# Fitting an antibody to an iron-only hydrogenase system regulator

The surface this antibody Fv covers, on a bacterial iron-only hydrogenase system regulator, includes a helix, an exposed strand and the loops nearby. All structures here are computed, and each change in binding reflects how a model judges the predicted interface, with nothing measured.

Target sequence: MDLRIAIVGIIVEDIKVSDKVNEVLHEYSQYIEGRMGLPKVDENVNVISIVMKAPQDEISAMTGKIGMIENVNCKAVYSRA

Starting design: VH: QVQLVQSGAEVKKPGSSVKVSCKASGGSISYLVISWVRQAPGQGLEWMGWILHAFVDKNYAQKFQGRVIITADESSNTAYMELNSLKSEDTAVYYCAKERGGYGDGVVLIGNGGLDIWGQGTMVTVSS VL: DIVLTQTPLSLPVSLGDQASISCRSSQSLLLSYGSRSLHWYLQKPGQSPKLLIYKVSNRFSGVPDRFSGSGSGTDFTLKISRVEAEDLGVYFCSQSQVLGPVTFGAGTKLELK

Co-folded model of the target and the binder:
């Protein structure tokens, strides 16, 4: 299984959905190497950056689940290797 | 440097609840991952859950799901662990501890480095 | 849930001995991605646990170089090259993930013969 390294950016624009975002992150925690975040970038906006190392389909699955949550933007940037 | 100071010992009756406090200094409780770990007399360590308050994030051990409530209050810089429906087997020392990480200027950086700062522990005795 | 099994549960030693403590995981912690990792703690009598080794082999600040951690997959070892009196106590291994659950082994008591 080929592993990919990705930075996953998550912008949570409604703190009421934080528990939904967090639930997905907990599901994929085994793939998360590290997390950086800035809470309250604006009144109801949290910014989360996740470093993942995982099979491509797991990264795509996590980003897809998070991106389907209303008021959440989620994008991955993959290493070129 | 972050320090964690816990509330004093408590004696409780079965069926009641206990709420243990953990006050941080040298850093904001909201930006720390605070775990609660207990130790029954003569026994090992048992993780109960953690909170990362700034991101409205919590995780509880399955054994305690439904009985434990972990919260934090930013204004008092204090985390709390409440354990409900106490039984004699809940007699233990309860510790709060923070995860190793970077916490500068409101940035939370977490890299799975273990629990590096521990409170002094709070003895909770449950007896009739 | 991941179960950590420590052996031995009690390890009697003489001062100056080499000591070796094993921690075995019910599931592999050797992920090519390293998101699950193993840590070691020492709890001296009447004290809170203290972090000793994080992420398998990294000594925490102030921990002497006579302590070393190693291992991968399911099998992990803490070694003390020359036991000193201040090393006596209970050693716990622990598994964690970034913002995930935490588990502990049952502990190994390092004590004088």
């Amino acid at each position: 299984m080929d592993l990919r390294i990705a930075i996953v950016g998550i912008i949570v624009e409604d703190i009421k959905v934080s528990d939904k975002v967090n639930e997905v992150l907990h599901e994929y925690s085994q793939y998360i190497e590290g997390r950086m975040g800035l809470p309250k970038v604006d009144e109801n906006v949290n910014v989360i950056s996740i470093v993942m190392k995982a099979p491509q389909d797991e990264i795509s699955a996590m980003t897809g689940k998070i991106g389907m949550i209303e008021n959440v933007n989620c994008k991955a940037v993959y290493s070129r290797a | 440097q972050v320090q964690l100071v816990q509330s004093g010992a408590e004696v409780k009756k079965p069926g009641s609840s206990v709420k243990v406090s953990c006050k941080a200094s040298g850093g904001s409780i909201s930006y720390l991952v605070i775990s609660w770990v207990r130790q029954a007399p003569g026994q090992g360590l048992e993780w109960m859950g953690w909170i990362l308050h700034a991101f409205v994030d919590k995780n509880y051990a399955q054994k305690f799901q439904g009985r434990v409530i972990i919260t934090a209050d930013e204004s008092s810089n204090t985390a709390y662990m409440e354990l409900n429906s106490l039984k004699s087997e809940d007699t233990a020392v309860y510790y709060c501890a923070k995860e190793r990480g970077g916490y500068g200027d409101g940035v939370v950086l977490i890299g799975n480095g273990g629990l590096d700062i521990w409170g002094q522990g709070t003895m909770v005795t449950v007896s009739s | 849930d991941i179960v950590l099994t420590q052996t031995p549960l009690s390890l009697p030693v003489s001062l100056g001995d080499q000591a070796s403590i094993s921690c075995r995981s019910s599931q592999s912690l050797l992920l090519s991605y390293g998101s699950r990792s193993l840590h070691w703690y020492l709890q001296k009598p009447g004290q809170s646990p203290k972090l000793l080794i994080y992420k398998v082999s990294n000594r925490f600040s102030g921990v002497p170089d006579r302590f070393s951690g190693s291992g991968s997959g399911t099998d992990f070892t803490l070694k003390i090259s020359r036991v000193e009196a201040e090393d006596l106590g209970v050693y716990f291994c622990s598994q964690s993930q970034v913002l995930g659950p935490v588990t502990f082994g049952a502990g190994t008591k390092l004590e004088l013969k």

Binder residues are marked HC (heavy chain) or LC (light chain), and unmarked residues belong to the target. Numbering runs sequentially along each chain, without an antibody numbering scheme. Each mutant is made from the best design so far and compared with it.

## CDR-H2 and its surroundings

What does HC V56Y do in CDR-H2?

Prediction: The mutant outperforms the starting design in silico. Valine offers only a backbone hydrogen bond to N22. Tyrosine keeps that bond and also reaches I15 and S18, and this added coverage probably outweighs the contacts lost by HC V107 with M36 and by LC V98 with G34. The swap is carried forward.

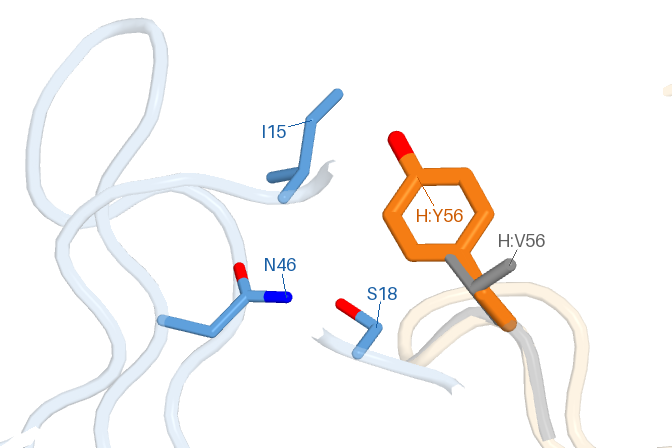
HC V56Y is shown near I15, S18 and N46, with the old side chain gray, the new one orange and target residues blue. Dashes in these pictures mark polar contacts in a single prediction; the text goes by what most predictions agree on, which may be fewer bonds.

How does HC D57A/L109N with LC L99D fare?

Prediction: Predicted affinity falls sharply, and the swaps are dropped. Beforehand, HC D57 forms a salt bridge with R35 and a hydrogen bond to H26, HC L109 lies against M36, and LC L99 against R35. The model cannot place the mutant reliably, so its contacts are unknown. Removing a charge and making two leucines polar could each contribute.

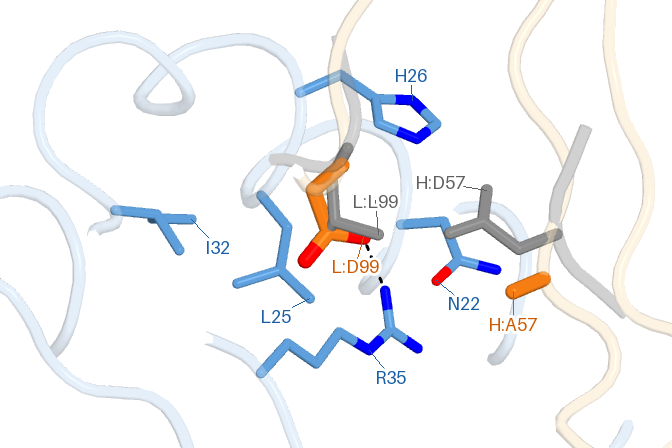
HC D57A and LC L99D are shown with N22, L25, H26, I32 and R35.

What follows from HC A54Y in CDR-H2?

Prediction: This mutant underperforms in silico and is set aside. Alanine touches P39, while tyrosine spreads over G37, L38 and P39 and hydrogen bonds to the L38 backbone. However, neighboring HC F55 loses L38, P39 and N46. The new ring seems to gain its contacts at that neighbor's expense.

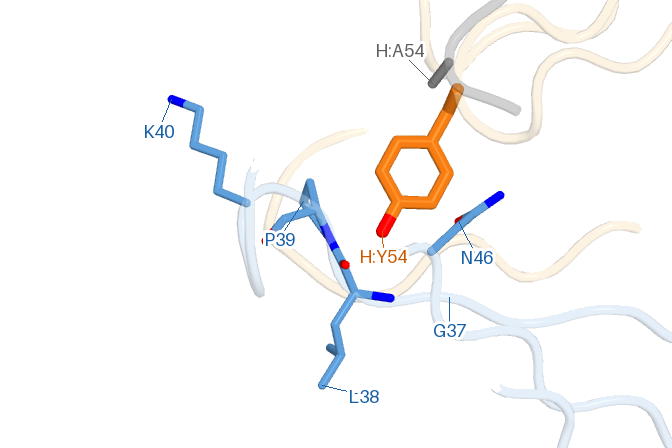
HC A54Y is shown beside G37, L38, P39, K40 and N46.

What about HC F55W, one position along?

Prediction: Predicted affinity falls, so phenylalanine stays. It sits among R35, G37, L38, P39, N46 and I48, with a backbone hydrogen bond to N22. Tryptophan keeps nearly all of this, trading L38 for M36. The contacts offer no clear explanation, though the larger ring may fit less comfortably.

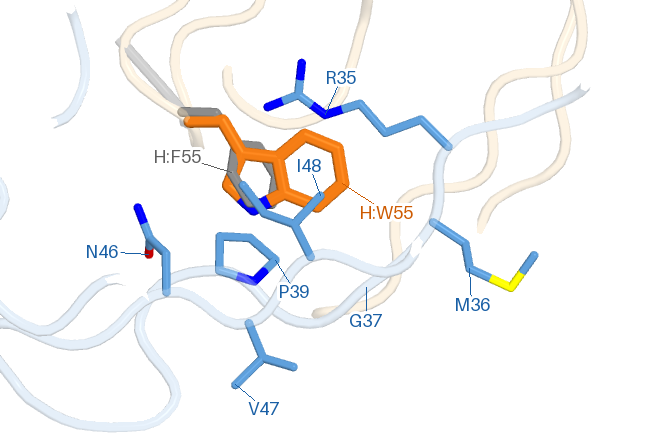
HC F55W is shown among R35, M36, G37, P39, N46 and I48.

## The light chain loops and CDR-H2

Does LC L99I in CDR-L3 make a difference?

Prediction: Predicted affinity rises, and the mutant becomes the best design so far. Leucine contacts only R35. Isoleucine also meets L25, H26, S29 and I32, and its backbone hydrogen bonds to S29. The two side chains are equally large and both hydrophobic, so branching nearer the backbone probably suits the space between helix and strand.

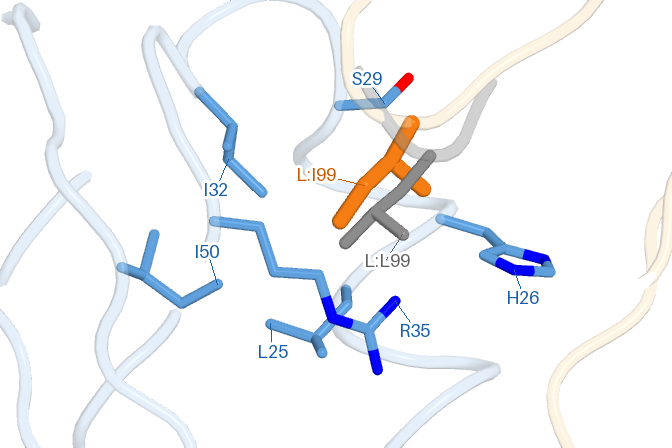
LC L99I is shown with L25, H26, S29, I32 and R35.

How does HC L52F in CDR-H2 compare?

Prediction: It underperforms in silico and is not kept. Leucine only grazes R35, whereas phenylalanine rests against it. Meanwhile HC I110 loses its packing with R35, and HC V108 loses its backbone hydrogen bond to G37. The ring may be crowding CDR-H3 at the strand.

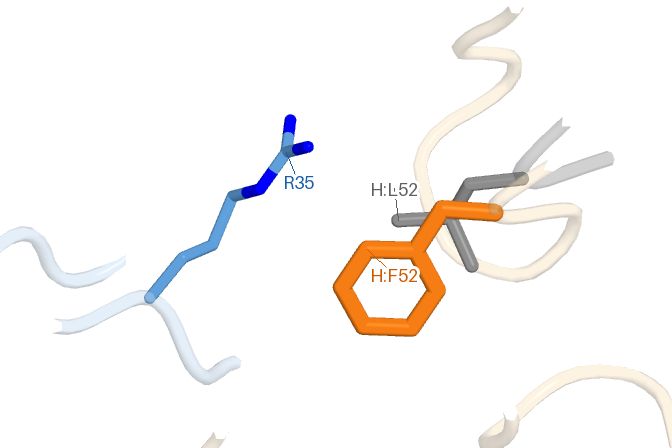
HC L52F is shown next to R35.

What happens with LC S32E/Y33H in CDR-L1?

Prediction: Predicted affinity holds about level, and neither swap is adopted. Serine lies at the fringe of L3 and K53, while glutamate contacts L3 and forms a backbone hydrogen bond with K53, though no salt bridge. Histidine covers L3 and Y31 as tyrosine does. This edge appears tolerant, although opposing effects could cancel.

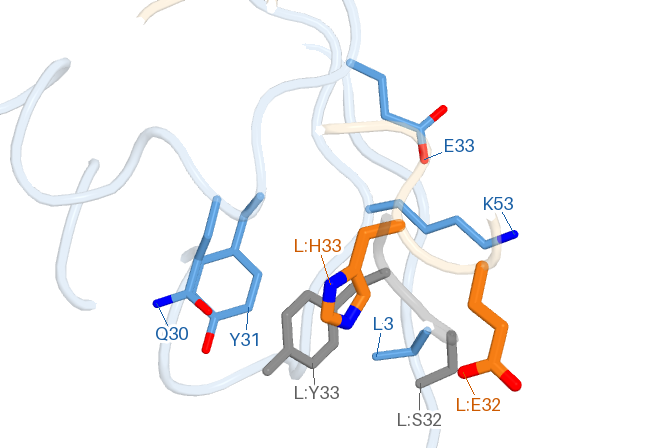
LC S32E/Y33H is shown near L3, Q30, Y31, E33 and K53.

What is the effect of HC D57N in CDR-H2?

Prediction: The mutant underperforms by a wide margin in silico, so aspartate stays. Asparagine has nearly the same shape and retains both the N22 contact and the hydrogen bond to H26. Being neutral, it cannot form the salt bridge with R35. LC I99 also slips from S29, but the missing charge pair is the likeliest cause.

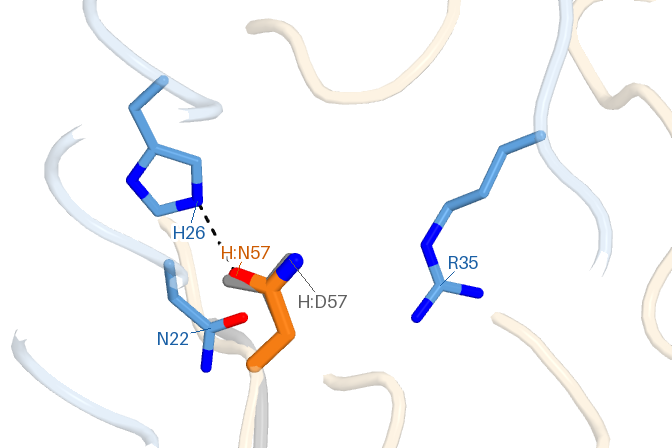
HC D57N is shown with N22, H26 and R35.

How does LC S35D in CDR-L1 turn out?

Prediction: It roughly matches the best design so far in silico and is left behind. Serine touches Q30 and hydrogen bonds to its backbone. Aspartate instead makes a backbone-to-backbone bond with I32, and LC G34 gains one with Q30. The new carboxylate also lies against negatively charged E33, so repulsion may offset those bonds.

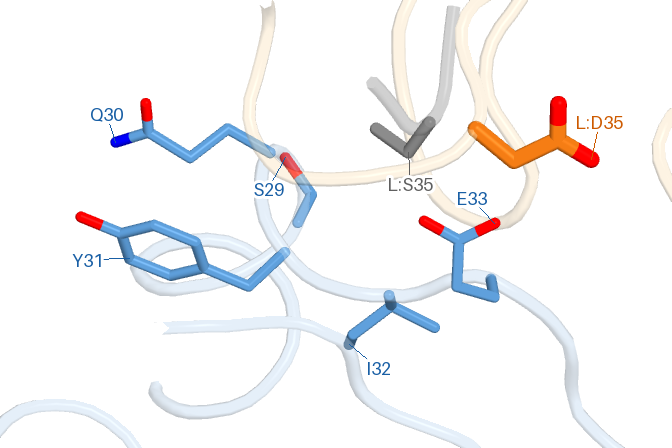
LC S35D is shown along S29, Q30, Y31, I32 and E33.

## CDR-H3 and the loops around it

What does HC V108Y do in CDR-H3?

Prediction: Predicted affinity hardly moves, and valine remains. Its backbone pairs with that of G37, whereas tyrosine only brushes R35, M36 and G37. That hydrogen bond therefore seems dispensable here, which suggests its loss alone does not explain the HC L52F result.

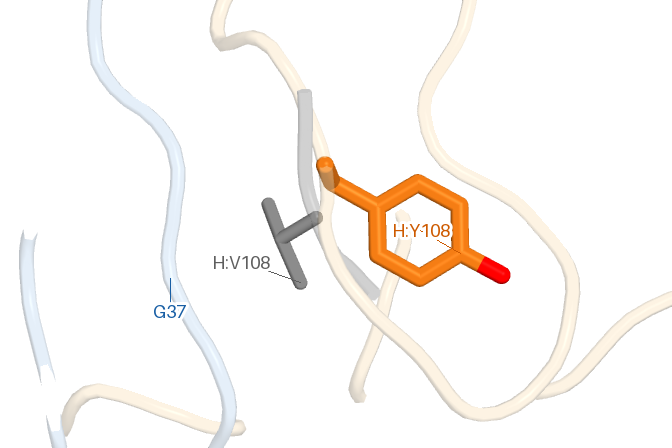
HC V108Y is shown beside G37.

How does LC V98R in CDR-L3 fare?

Prediction: Predicted affinity drops, and the swap is discarded. Valine lies against I32, E33 and G34. Arginine hydrogen bonds to the E33 backbone but forms no salt bridge and gives up I32, while LC I99 loses H26. A compact nonpolar side chain probably fits this stretch better than a long, charged one.

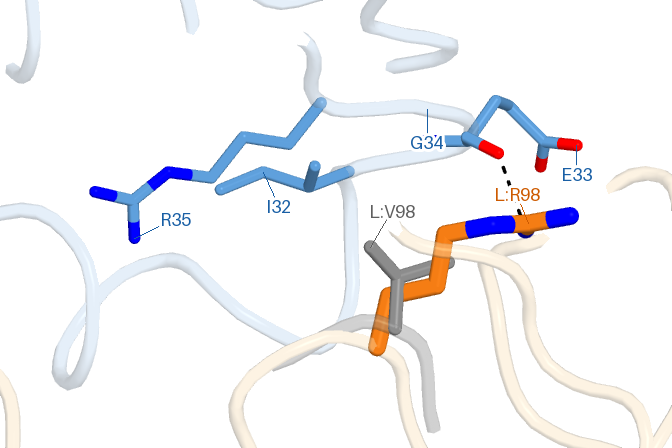
LC V98R is shown with I32, E33, G34 and R35.

What comes of LC Y33Q in CDR-L1?

Prediction: The mutant performs about the same in silico and is not retained. Tyrosine covers L3 and Y31, while glutamine leaves both and only skims Q30 and E33. Together with the earlier histidine variant, this implies that the tyrosine ring contributes little.

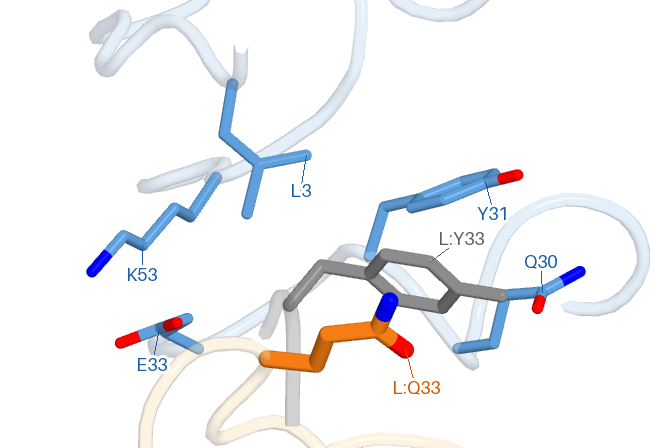
LC Y33Q is shown near L3, Q30, Y31, E33 and K53.

What happens when HC D57I is combined with LC S35G?

Prediction: Predicted affinity falls steeply, and both swaps are dropped. No dependable bound arrangement emerges. Isoleucine cannot supply aspartate's bonds to R35 and H26, and glycine lacks the hydroxyl with which serine can bond to the Q30 backbone. The effects cannot be separated, but every mutant lacking HC D57 does far worse, which points toward the lost charge.

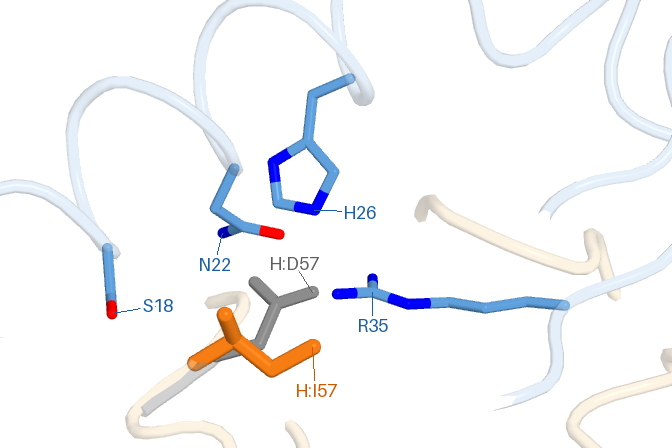
HC D57I is shown with S18, N22, H26 and R35.

What results from HC I110A in CDR-H3 with LC P101S in CDR-L3?

Prediction: This mutant far outperforms the best design so far in silico and replaces it. Alanine, like isoleucine, touches R35 and pairs with its backbone. Neither proline nor serine at LC 101 steadily contacts the target. The gains appear in CDR-H2, where HC A54 forms a backbone hydrogen bond to N46, HC N59 reaches H26, and HC F55 regains R35 while releasing L38. Less bulk or a freer loop may let the Fv settle differently, but neither swap can be credited alone.

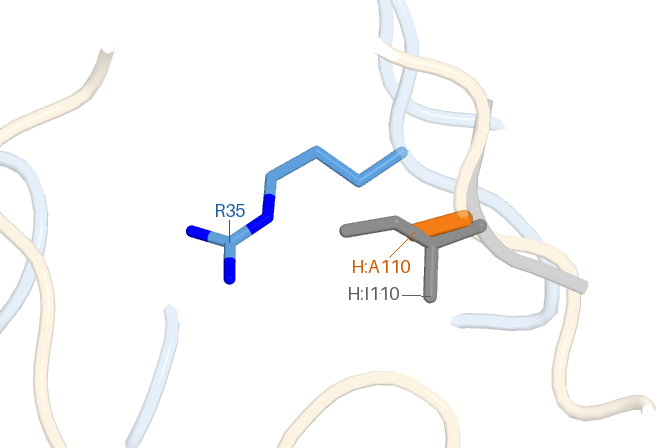
HC I110A is shown against R35.

How does HC L109F/G111D in CDR-H3 with LC S37H in CDR-L1 compare?

Prediction: Predicted affinity goes up, and all three swaps are kept. By this point HC L109 only grazes R35 and M36, whereas phenylalanine lies against M36, a good partner for an aromatic ring. HC 111 stays marginal to E33, and LC 37 has no lasting target contact before or after. The ring is a plausible contributor, though it is never tested alone.

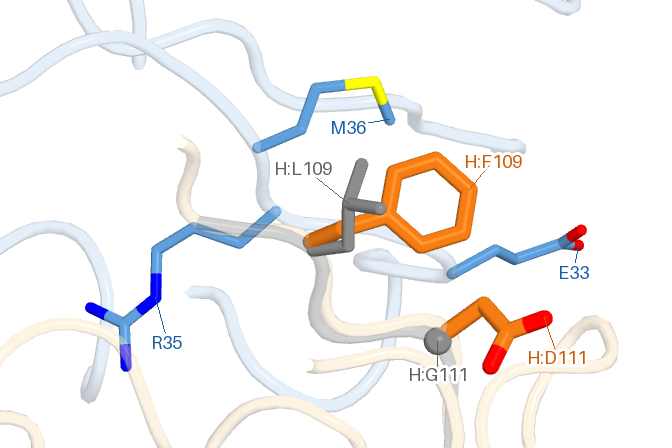
HC L109F/G111D is shown near E33, R35 and M36.

## What the target wants from a binder

The best design overall carries HC V56Y/L109F/I110A/G111D and LC S37H/L99I/P101S. It far outperforms the starting design in silico, and its interface is modelled with confidence.

Final design: VH: QVQLVQSGAEVKKPGSSVKVSCKASGGSISYLVISWVRQAPGQGLEWMGWILHAFYDKNYAQKFQGRVIITADESSNTAYMELNSLKSEDTAVYYCAKERGGYGDGVVFADNGGLDIWGQGTMVTVSS VL: DIVLTQTPLSLPVSLGDQASISCRSSQSLLLSYGSRHLHWYLQKPGQSPKLLIYKVSNRFSGVPDRFSGSGSGTDFTLKISRVEAEDLGVYFCSQSQVIGSVTFGAGTKLELK

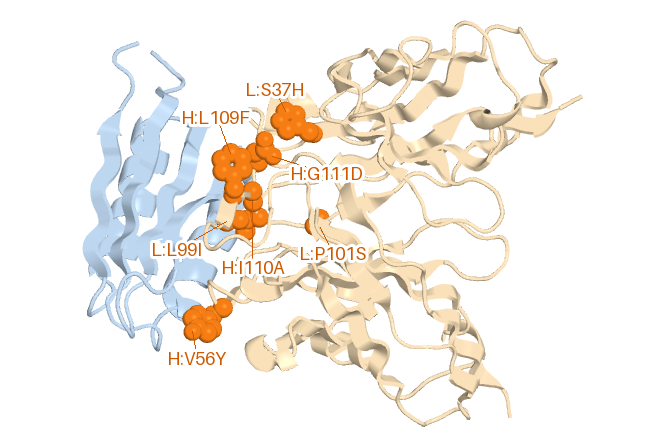
The whole final complex is shown with the target pale blue, the binder pale orange and the side chains that differ from the start as orange spheres.

The predictions favor an interface built around R35, with a negatively charged aspartate at HC 57 to meet it. They prefer phenylalanine at HC 55 near P39 and I48, tyrosine at HC 56 toward I15 and S18, and compact hydrophobic side chains in CDR-L3: valine at LC 98 and isoleucine at LC 99.

Along the strand, alanine at HC 110 and phenylalanine at HC 109 are favored, though only in combination with their accompanying swaps. HC 108 and LC 32, 33 and 35 tolerate some change without predicted gain.

Above all, the predictions argue against removing the charge at HC 57. They also disfavor arginine at LC 98 and larger aromatic side chains at HC 52, 54 and 55, where a new contact can come at the cost of existing ones.